Interviewer: The target is an NADP-dependent oxidoreductase domain-containing protein from Tessaracoccus flavescens: MHSPDPETPIEDTLAALTELVGEGKVRYIGHSNFTPEQAVEAAEVATRDGYESFISTQNEYSLVSREFEVTMQPVAIEYGLGVFPYFPLANGLLTGKYTREGGGEGRLRTLKPALLADTDWDQLEAYQRICDEAGHSMLDVTFQWLLAQPNISSVIAGATRPEQVARNAQAGSAEVPRDVLVAVDDLFAR

The starting design is a 63-residue minibinder: MEVVKDEDGRMFLYIRNSKGEEQVYELEKIEDGVYFVDVELDDVHLPLTVIVFPDGDVMVFVN

Here is the predicted structure of the unmutated complex.
């Protein structure tokens, strides 16, 4: 993910994006990794100067990365922004494929060993137990928890192959009971 | 603006600047349906994530 370019005034960005929208199949614009202040300024400038308004935001958001809830989420709710979370599975930790004892045969153990070492295994094991008792995979429950959050427009999980897209879409249609989602939410509460 | 696929499957972004001049950028594929491109339009730098939906609609996120 690329960060916003701080050297470009928002007025210039909005003017350029409005020109891009004018004749084509691009009808909607969003921002990625804007701060709440940048998002509010963009909305105010777009309204004031008659530019196209952003309708969506793309930010990091998952059960283990919930800073979004106290930063951009209130802005998204107030301004009606659709939310596109990235890293929704926390590099695969929220799929159930890694374990404390060394089940990390995947590339995360090789490429990001510090992330695995800093993982709260008691929390993940409790999460797995909740999923097992509910009869749903951790992947299904993770996606359903995200889809239940305010303003979520889509969960694009970084799929690179058709089978990954199909698997992620199937997780989005699972029927996970609300009380399971509440229990999971409480488990990962700060 | 318009997103076009060529015969070889490469994706291009066609845009017009304020002078009416057409610019063409090849999109960098991140994953199926998700692309990145650095655009310079009328001296404005636009680092864009471009999402192309199956129906051909396009959504753009400025980074």
């Amino acid at each position: 993910m690329h960060s916003p370019d701080p050297e470009t005034p928002i007025e210039d960005t909005l003017a350029a994006l409005t020109e891009l929208v004018g004749e084509g199949k691009v009808r909607y614009i969003g921002h990625s990794n804007f701060t709440p202040e940048q998002a509010v300024e963009a909305a105010e400038v777009a309204t004031r100067d008659g530019y196209e308004s952003f309708i969506s935001t793309q930010n990091e958001y998952s059960l283990v990365s919930r800073e979004f809830e106290v930063t951009m989420q209130p802005v998204a709710i107030e301004y009606g922004l659709g939310v596109f979370p990235y890293f929704p599975l926390a590099n695969g930790l929220l799929t159930g494929k890694y374990t404390r004892e060394g089940g990390g045969e995947g590339r995360l153990r090789t490429l990001k060993p510090a992330l695995l070492a800093d993982t709260d295994w008691d929390q993940l094991e409790a999460y797995q137990r909740i999923c097992d008792e509910a009869g749903h995979s951790m992947l299904d429950v993770t996606f359903q928890w995200l889809l239940a959050q305010p303003n979520i427009s889509s969960v694009i999980a970084g799929a690179t192959r058709p089978e990954q897209v199909a698997r992620n879409a199937q997780a989005g249609s699972a029927e996970v009971p609300r009380d399971v989602l509440v229990a999971v939410d409480d488990l990962f509460a700060r | 603006m318009e997103v076009v696929k060529d015969e070889d499957g490469r994706m291009f972004l066609y845009i017009r600047n304020s002078k009416g001049e057409e610019q063409v950028y090849e999109l960098e594929k991140i994953e199926d349906g998700v692309y990145f491109v650095d655009v310079e339009l009328d001296d404005v730098h636009l680092p864009l994530t471009v999402i192309v939906f199956p129906d051909g609609d396009v959504m753009v996120f400025v980074n």

Where does it sit?

Designer: Its last strand pairs with a target strand, binder Val60 and Val62 making backbone hydrogen bonds to target Gly30 and Ser32. Nearby, binder Val44 and Leu46 lie against the target helix carrying Asp12, Thr13 and Ala16. All structures and binding effects here are computed, not measured, and may be mistaken.

Interviewer: What does mutating binder Val60 to Leu do?

Designer: Valine touches target Val26 and bonds to Gly30. Predicted binding is unchanged, so valine stays. Leucine makes the same contacts, apparently gaining nothing from its extra carbon.

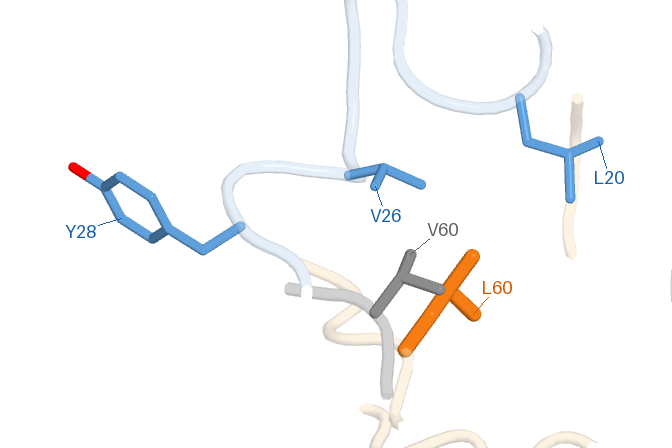
Val60 to Leu, with the old side chain gray, the new one orange, and target Leu20, Val26 and Tyr28 blue. Dashes in these pictures mark polar contacts in a single prediction; the text follows the consensus of the predictions, so the two can differ.

Interviewer: And its neighbor, Phe61 to Tyr?

Designer: Phenylalanine rests against target Gly30, His31, Ser56, Gln58 and Phe84. The mutation is predicted to stabilize the complex, and this design becomes the current lead. Tyrosine adds a hydrogen bond to Ser56, although both it and binder Met59 lose contact with Phe84. Its hydroxyl probably suits this partly polar patch.

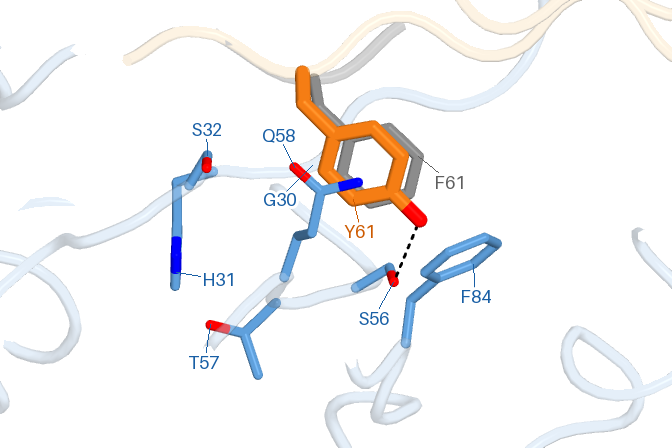
Phe61 to Tyr, with target His31, Ser56, Gln58 and Phe84.

Interviewer: With Tyr61 in place, what about Val34 to Ile?

Designer: This valine has no consistent target contact. The step is neutral in silico and is not kept. Isoleucine only grazes target Thr160, while binder Phe36 loses target His2.

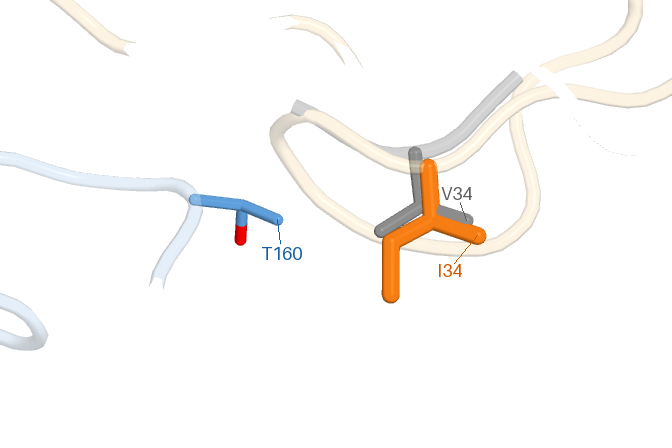
Val34 to Ile, with target Thr160.

Interviewer: How does Val44 to Gln fare?

Designer: Valine sits against target Asp12 and Ala16. The modelled interaction gets much weaker, so the current lead stands. Glutamine cannot be placed reliably, leaving no contacts to explain the drop. Losing valine's strong preference for strands may contribute.

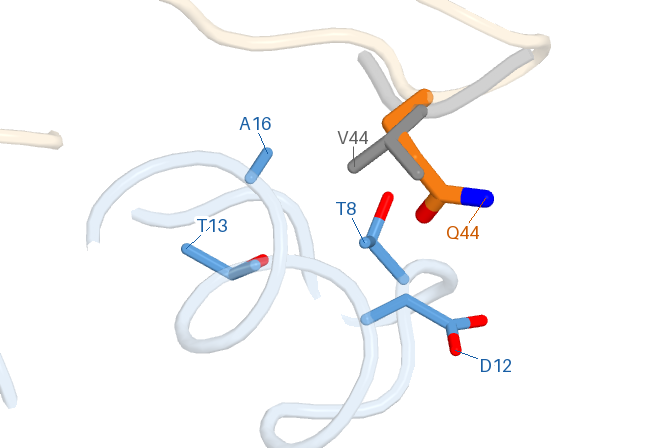
Val44 to Gln, with target Asp12, Thr13 and Ala16.

Interviewer: What about Leu46 to Ile?

Designer: Leucine nestles against target Thr13, Ala16 and Leu17. The mutation is computed to be strongly unfavorable and is dropped. No dependable structure emerges, but branching closer to the backbone may fit the helix poorly.

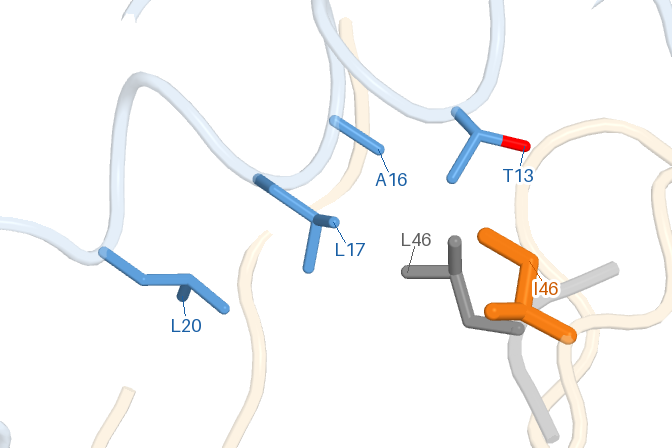
Leu46 to Ile, with target Thr13, Ala16, Leu17 and Leu20.

Interviewer: And Leu46 to Trp?

Designer: Starting from those same helix contacts, predicted binding is greatly reduced, and leucine stays. The new arrangement is uncertain. Since both an isomer and a larger ring fare poorly, the site seems to need leucine's shape as well as its hydrophobicity.

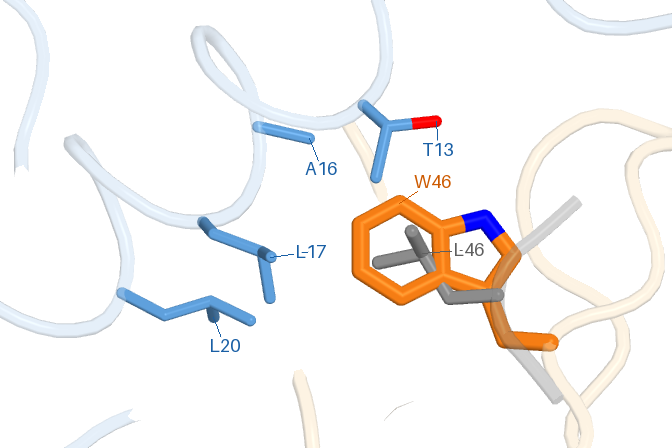
Leu46 to Trp, with target Thr13, Ala16, Leu17 and Leu20.

Interviewer: What happens with Met59 to Leu?

Designer: Methionine, on the pairing strand, brushes target Tyr28 and Ser56. Leucine underperforms in silico and is set aside. It sits more firmly against Tyr28, but binder His45 loses a hydrogen bond to target Asp5, which may outweigh that gain.

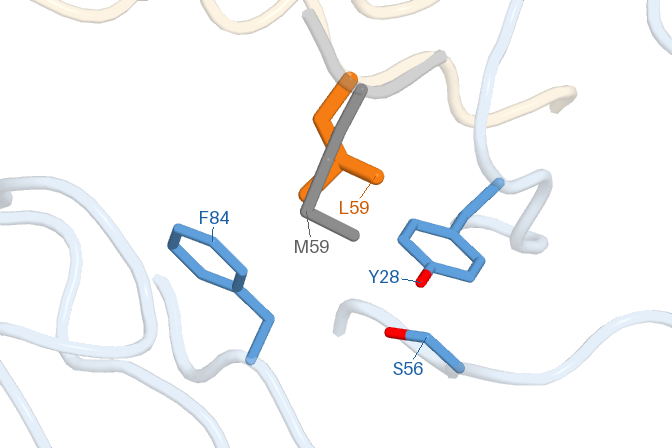
Met59 to Leu, with target Tyr28, Ser56 and Phe84.

Interviewer: And Val44 to Arg?

Designer: This replaces the valine against target Asp12 and Ala16. It is predicted to destabilize the complex, though less than glutamine, and is not kept. Arginine has no reliable placement, so a salt bridge to Asp12 cannot be assumed. Both replacements are long and polar, suggesting that a compact, nonpolar residue fits better.

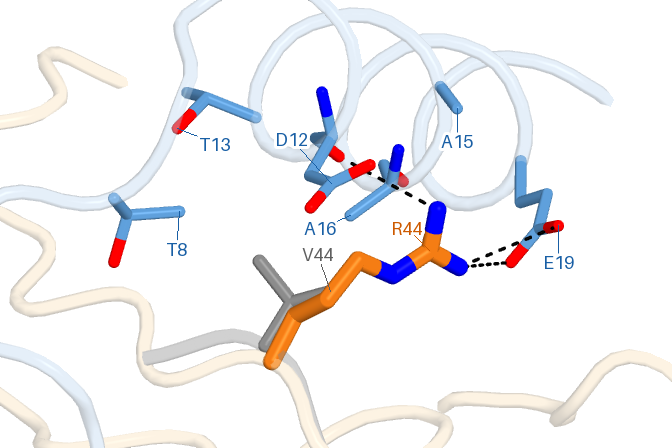
Val44 to Arg, with target Asp12, Ala16 and Glu19.

Interviewer: What does Asn63 to Leu do at the binder's tip?

Designer: Asparagine touches target His2 and hydrogen-bonds to Ser32. The modelled interaction holds about level, so asparagine remains. Leucine keeps His2 and trades the Ser32 bond for a backbone bond to target Asp5, perhaps an even exchange.

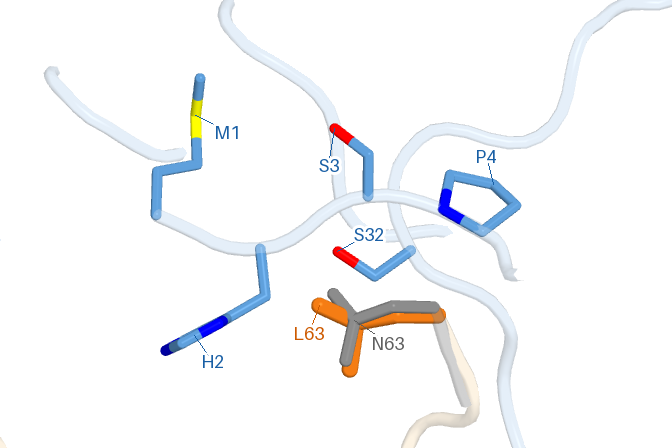
Asn63 to Leu, with target His2 and Ser32.

Interviewer: And Pro54 to Ser?

Designer: This loop proline leans on target Thr160. Predicted binding is essentially unchanged, and proline stays. Serine finds no lasting partner, and binder Phe36 and Asn63 lose target His2, so these contacts probably contribute little.

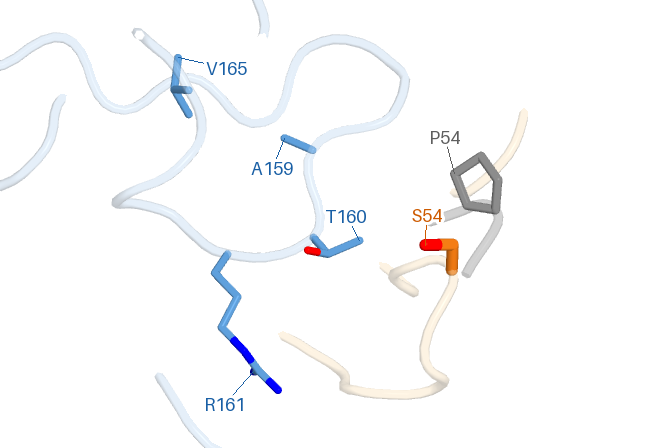
Pro54 to Ser, with target Ala159, Thr160 and Arg161.

Interviewer: What about binder Arg16 to Ala?

Designer: Arginine, on the second strand, only skims target Glu23. The mutation is computed to be neutral and is left out. Alanine's contact is just as faint, suggesting that the charge does little for the interface.

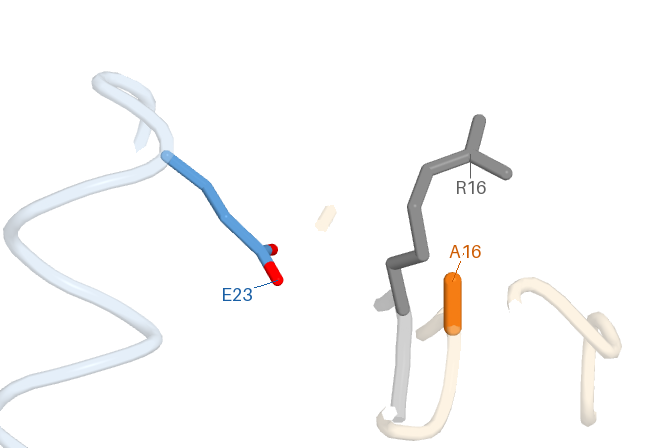
Arg16 to Ala, with target Glu23.

Interviewer: How does Val58 to Leu fare?

Designer: Valine touches target Val26 near the start of the pairing strand. The modelled interaction gets much stronger, making this the current lead. Leucine keeps Val26 and forms backbone hydrogen bonds with target Lys25 and Arg27. That arginine also gains packing from binder Phe53 and a salt bridge with binder Asp55. Meanwhile, binder Leu41 and Val44 lose target Leu20 and Ala16, respectively. Valine has the same backbone groups, so leucine's shape probably helps indirectly, seating the strand where its pairing can extend.

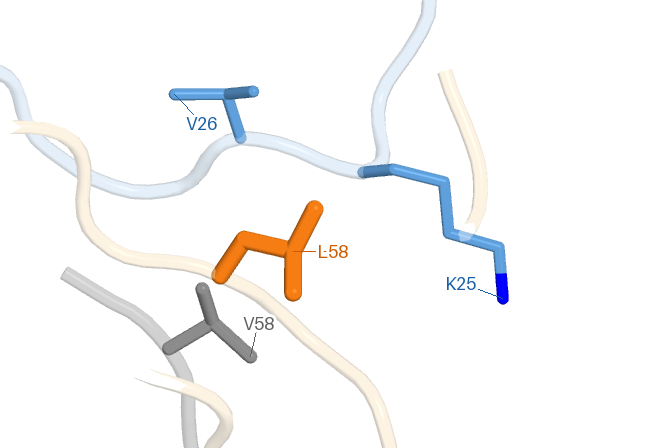
Val58 to Leu, with target Lys25 and Val26.

Interviewer: Carrying Leu58 and Tyr61 forward, what does His45 to Gln do?

Designer: Histidine now just reaches target Thr8. The step makes no clear difference in silico and is not adopted. Glutamine is equally marginal there. Binder Leu41 regains target Leu20 while binder Phe53 loses target Arg27, changes that may cancel.

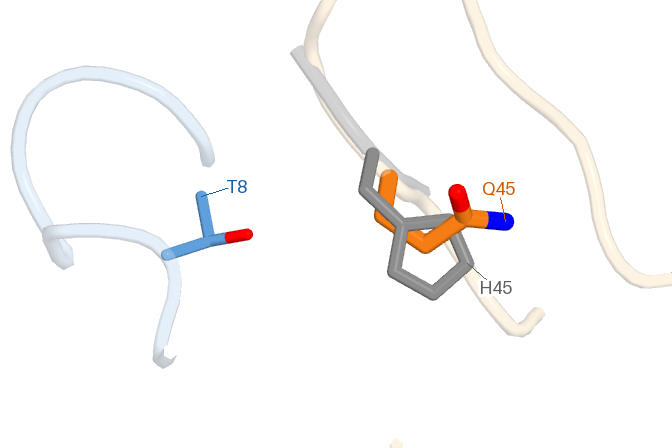
His45 to Gln, with target Thr8.

Interviewer: And Leu46 to Trp in this background?

Designer: Leucine here contacts target Thr13 and Ala16. Tryptophan is predicted to destabilize the complex severely, so leucine stays. The ring reaches both residues, but binder Ile15, Val44 and Phe53 lose target Leu20, Asp12 and Arg27, respectively. Its bulk plausibly props the surfaces apart.

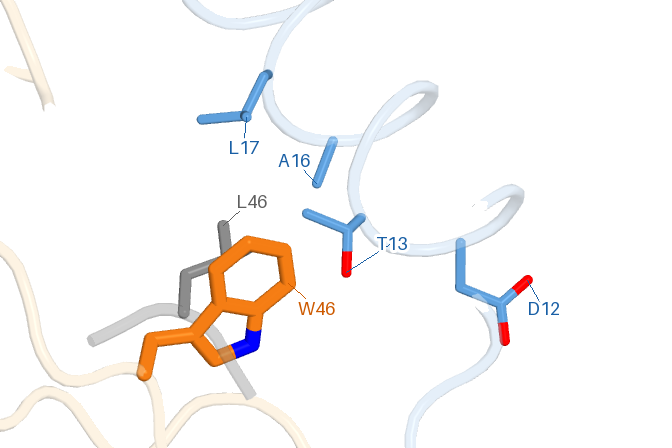
Leu46 to Trp, with target Asp12, Thr13, Ala16 and Leu17.

Interviewer: What about Ile51 to Met?

Designer: Isoleucine, on the sixth strand, meets target Thr160. Predicted binding stays about the same, and the current lead stands. Methionine contacts target Phe84 instead, apparently a comparable partner.

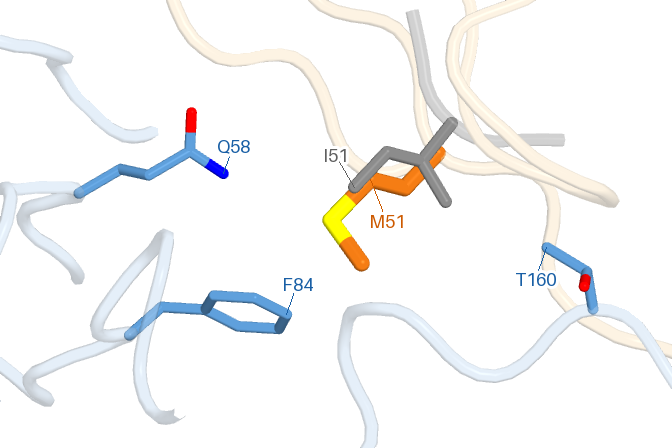
Ile51 to Met, with target Gln58, Phe84 and Thr160.

Interviewer: And binder Glu31 to Tyr?

Designer: Glutamate, on the fourth strand, forms a salt bridge with target Arg161. The mutation is computed to be neither favorable nor unfavorable, so glutamate remains. Tyrosine lies against target Ile156, Ala157 and Gly158, which may offset the lost charge pair.

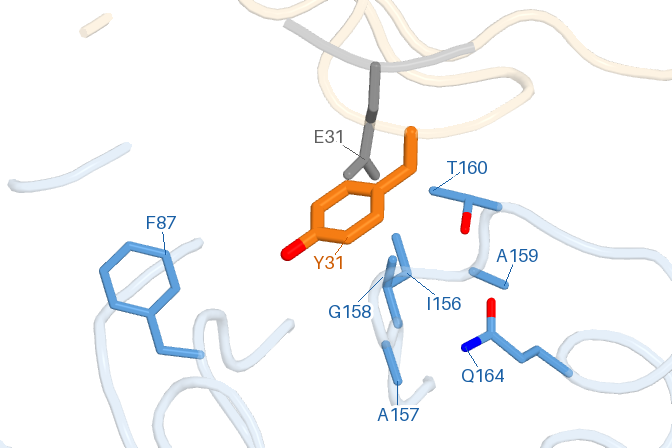
Glu31 to Tyr, with target Ile156, Ala157 and Gly158.

Interviewer: Which design comes out best overall?

Designer: The one carrying Val58 to Leu and Phe61 to Tyr. It far outperforms the start in silico, with a confidently predicted interface: MEVVKDEDGRMFLYIRNSKGEEQVYELEKIEDGVYFVDVELDDVHLPLTVIVFPDGDLMVYVN

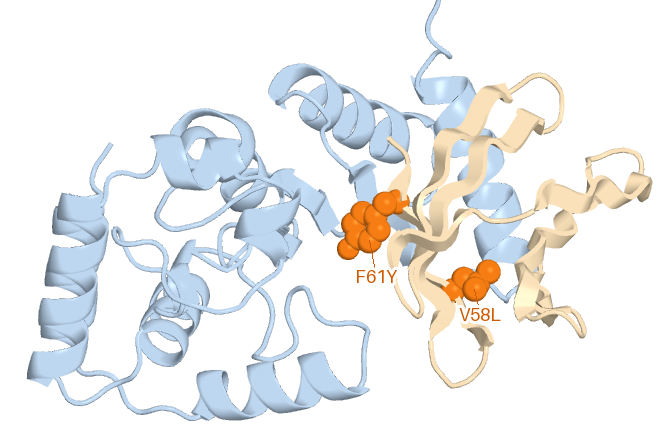
The whole complex, with the target pale blue, the binder pale orange, and binder Leu58 and Tyr61 as orange spheres.

Interviewer: So what does this target want from a binder?

Designer: The predictions favor a strand, binder positions 58 to 62, whose backbone pairs along target Lys25 to Ser32. They prefer leucine over valine at 58, against target Val26, and tyrosine at 61, combining a ring with a hydrogen bond to target Ser56. Methionine is preferred to leucine at 59, and either valine or leucine serves at 60. Binder Val62 meets target Leu17, Phe34 and Phe54, and binder Asp55 and Asp57 pair with target Arg27, though no step isolates their contributions.

Against the target helix, the predictions favor compact valine at binder position 44 and leucine at 46. They argue against long polar residues at 44, and against isoleucine's branching or tryptophan's bulk at 46.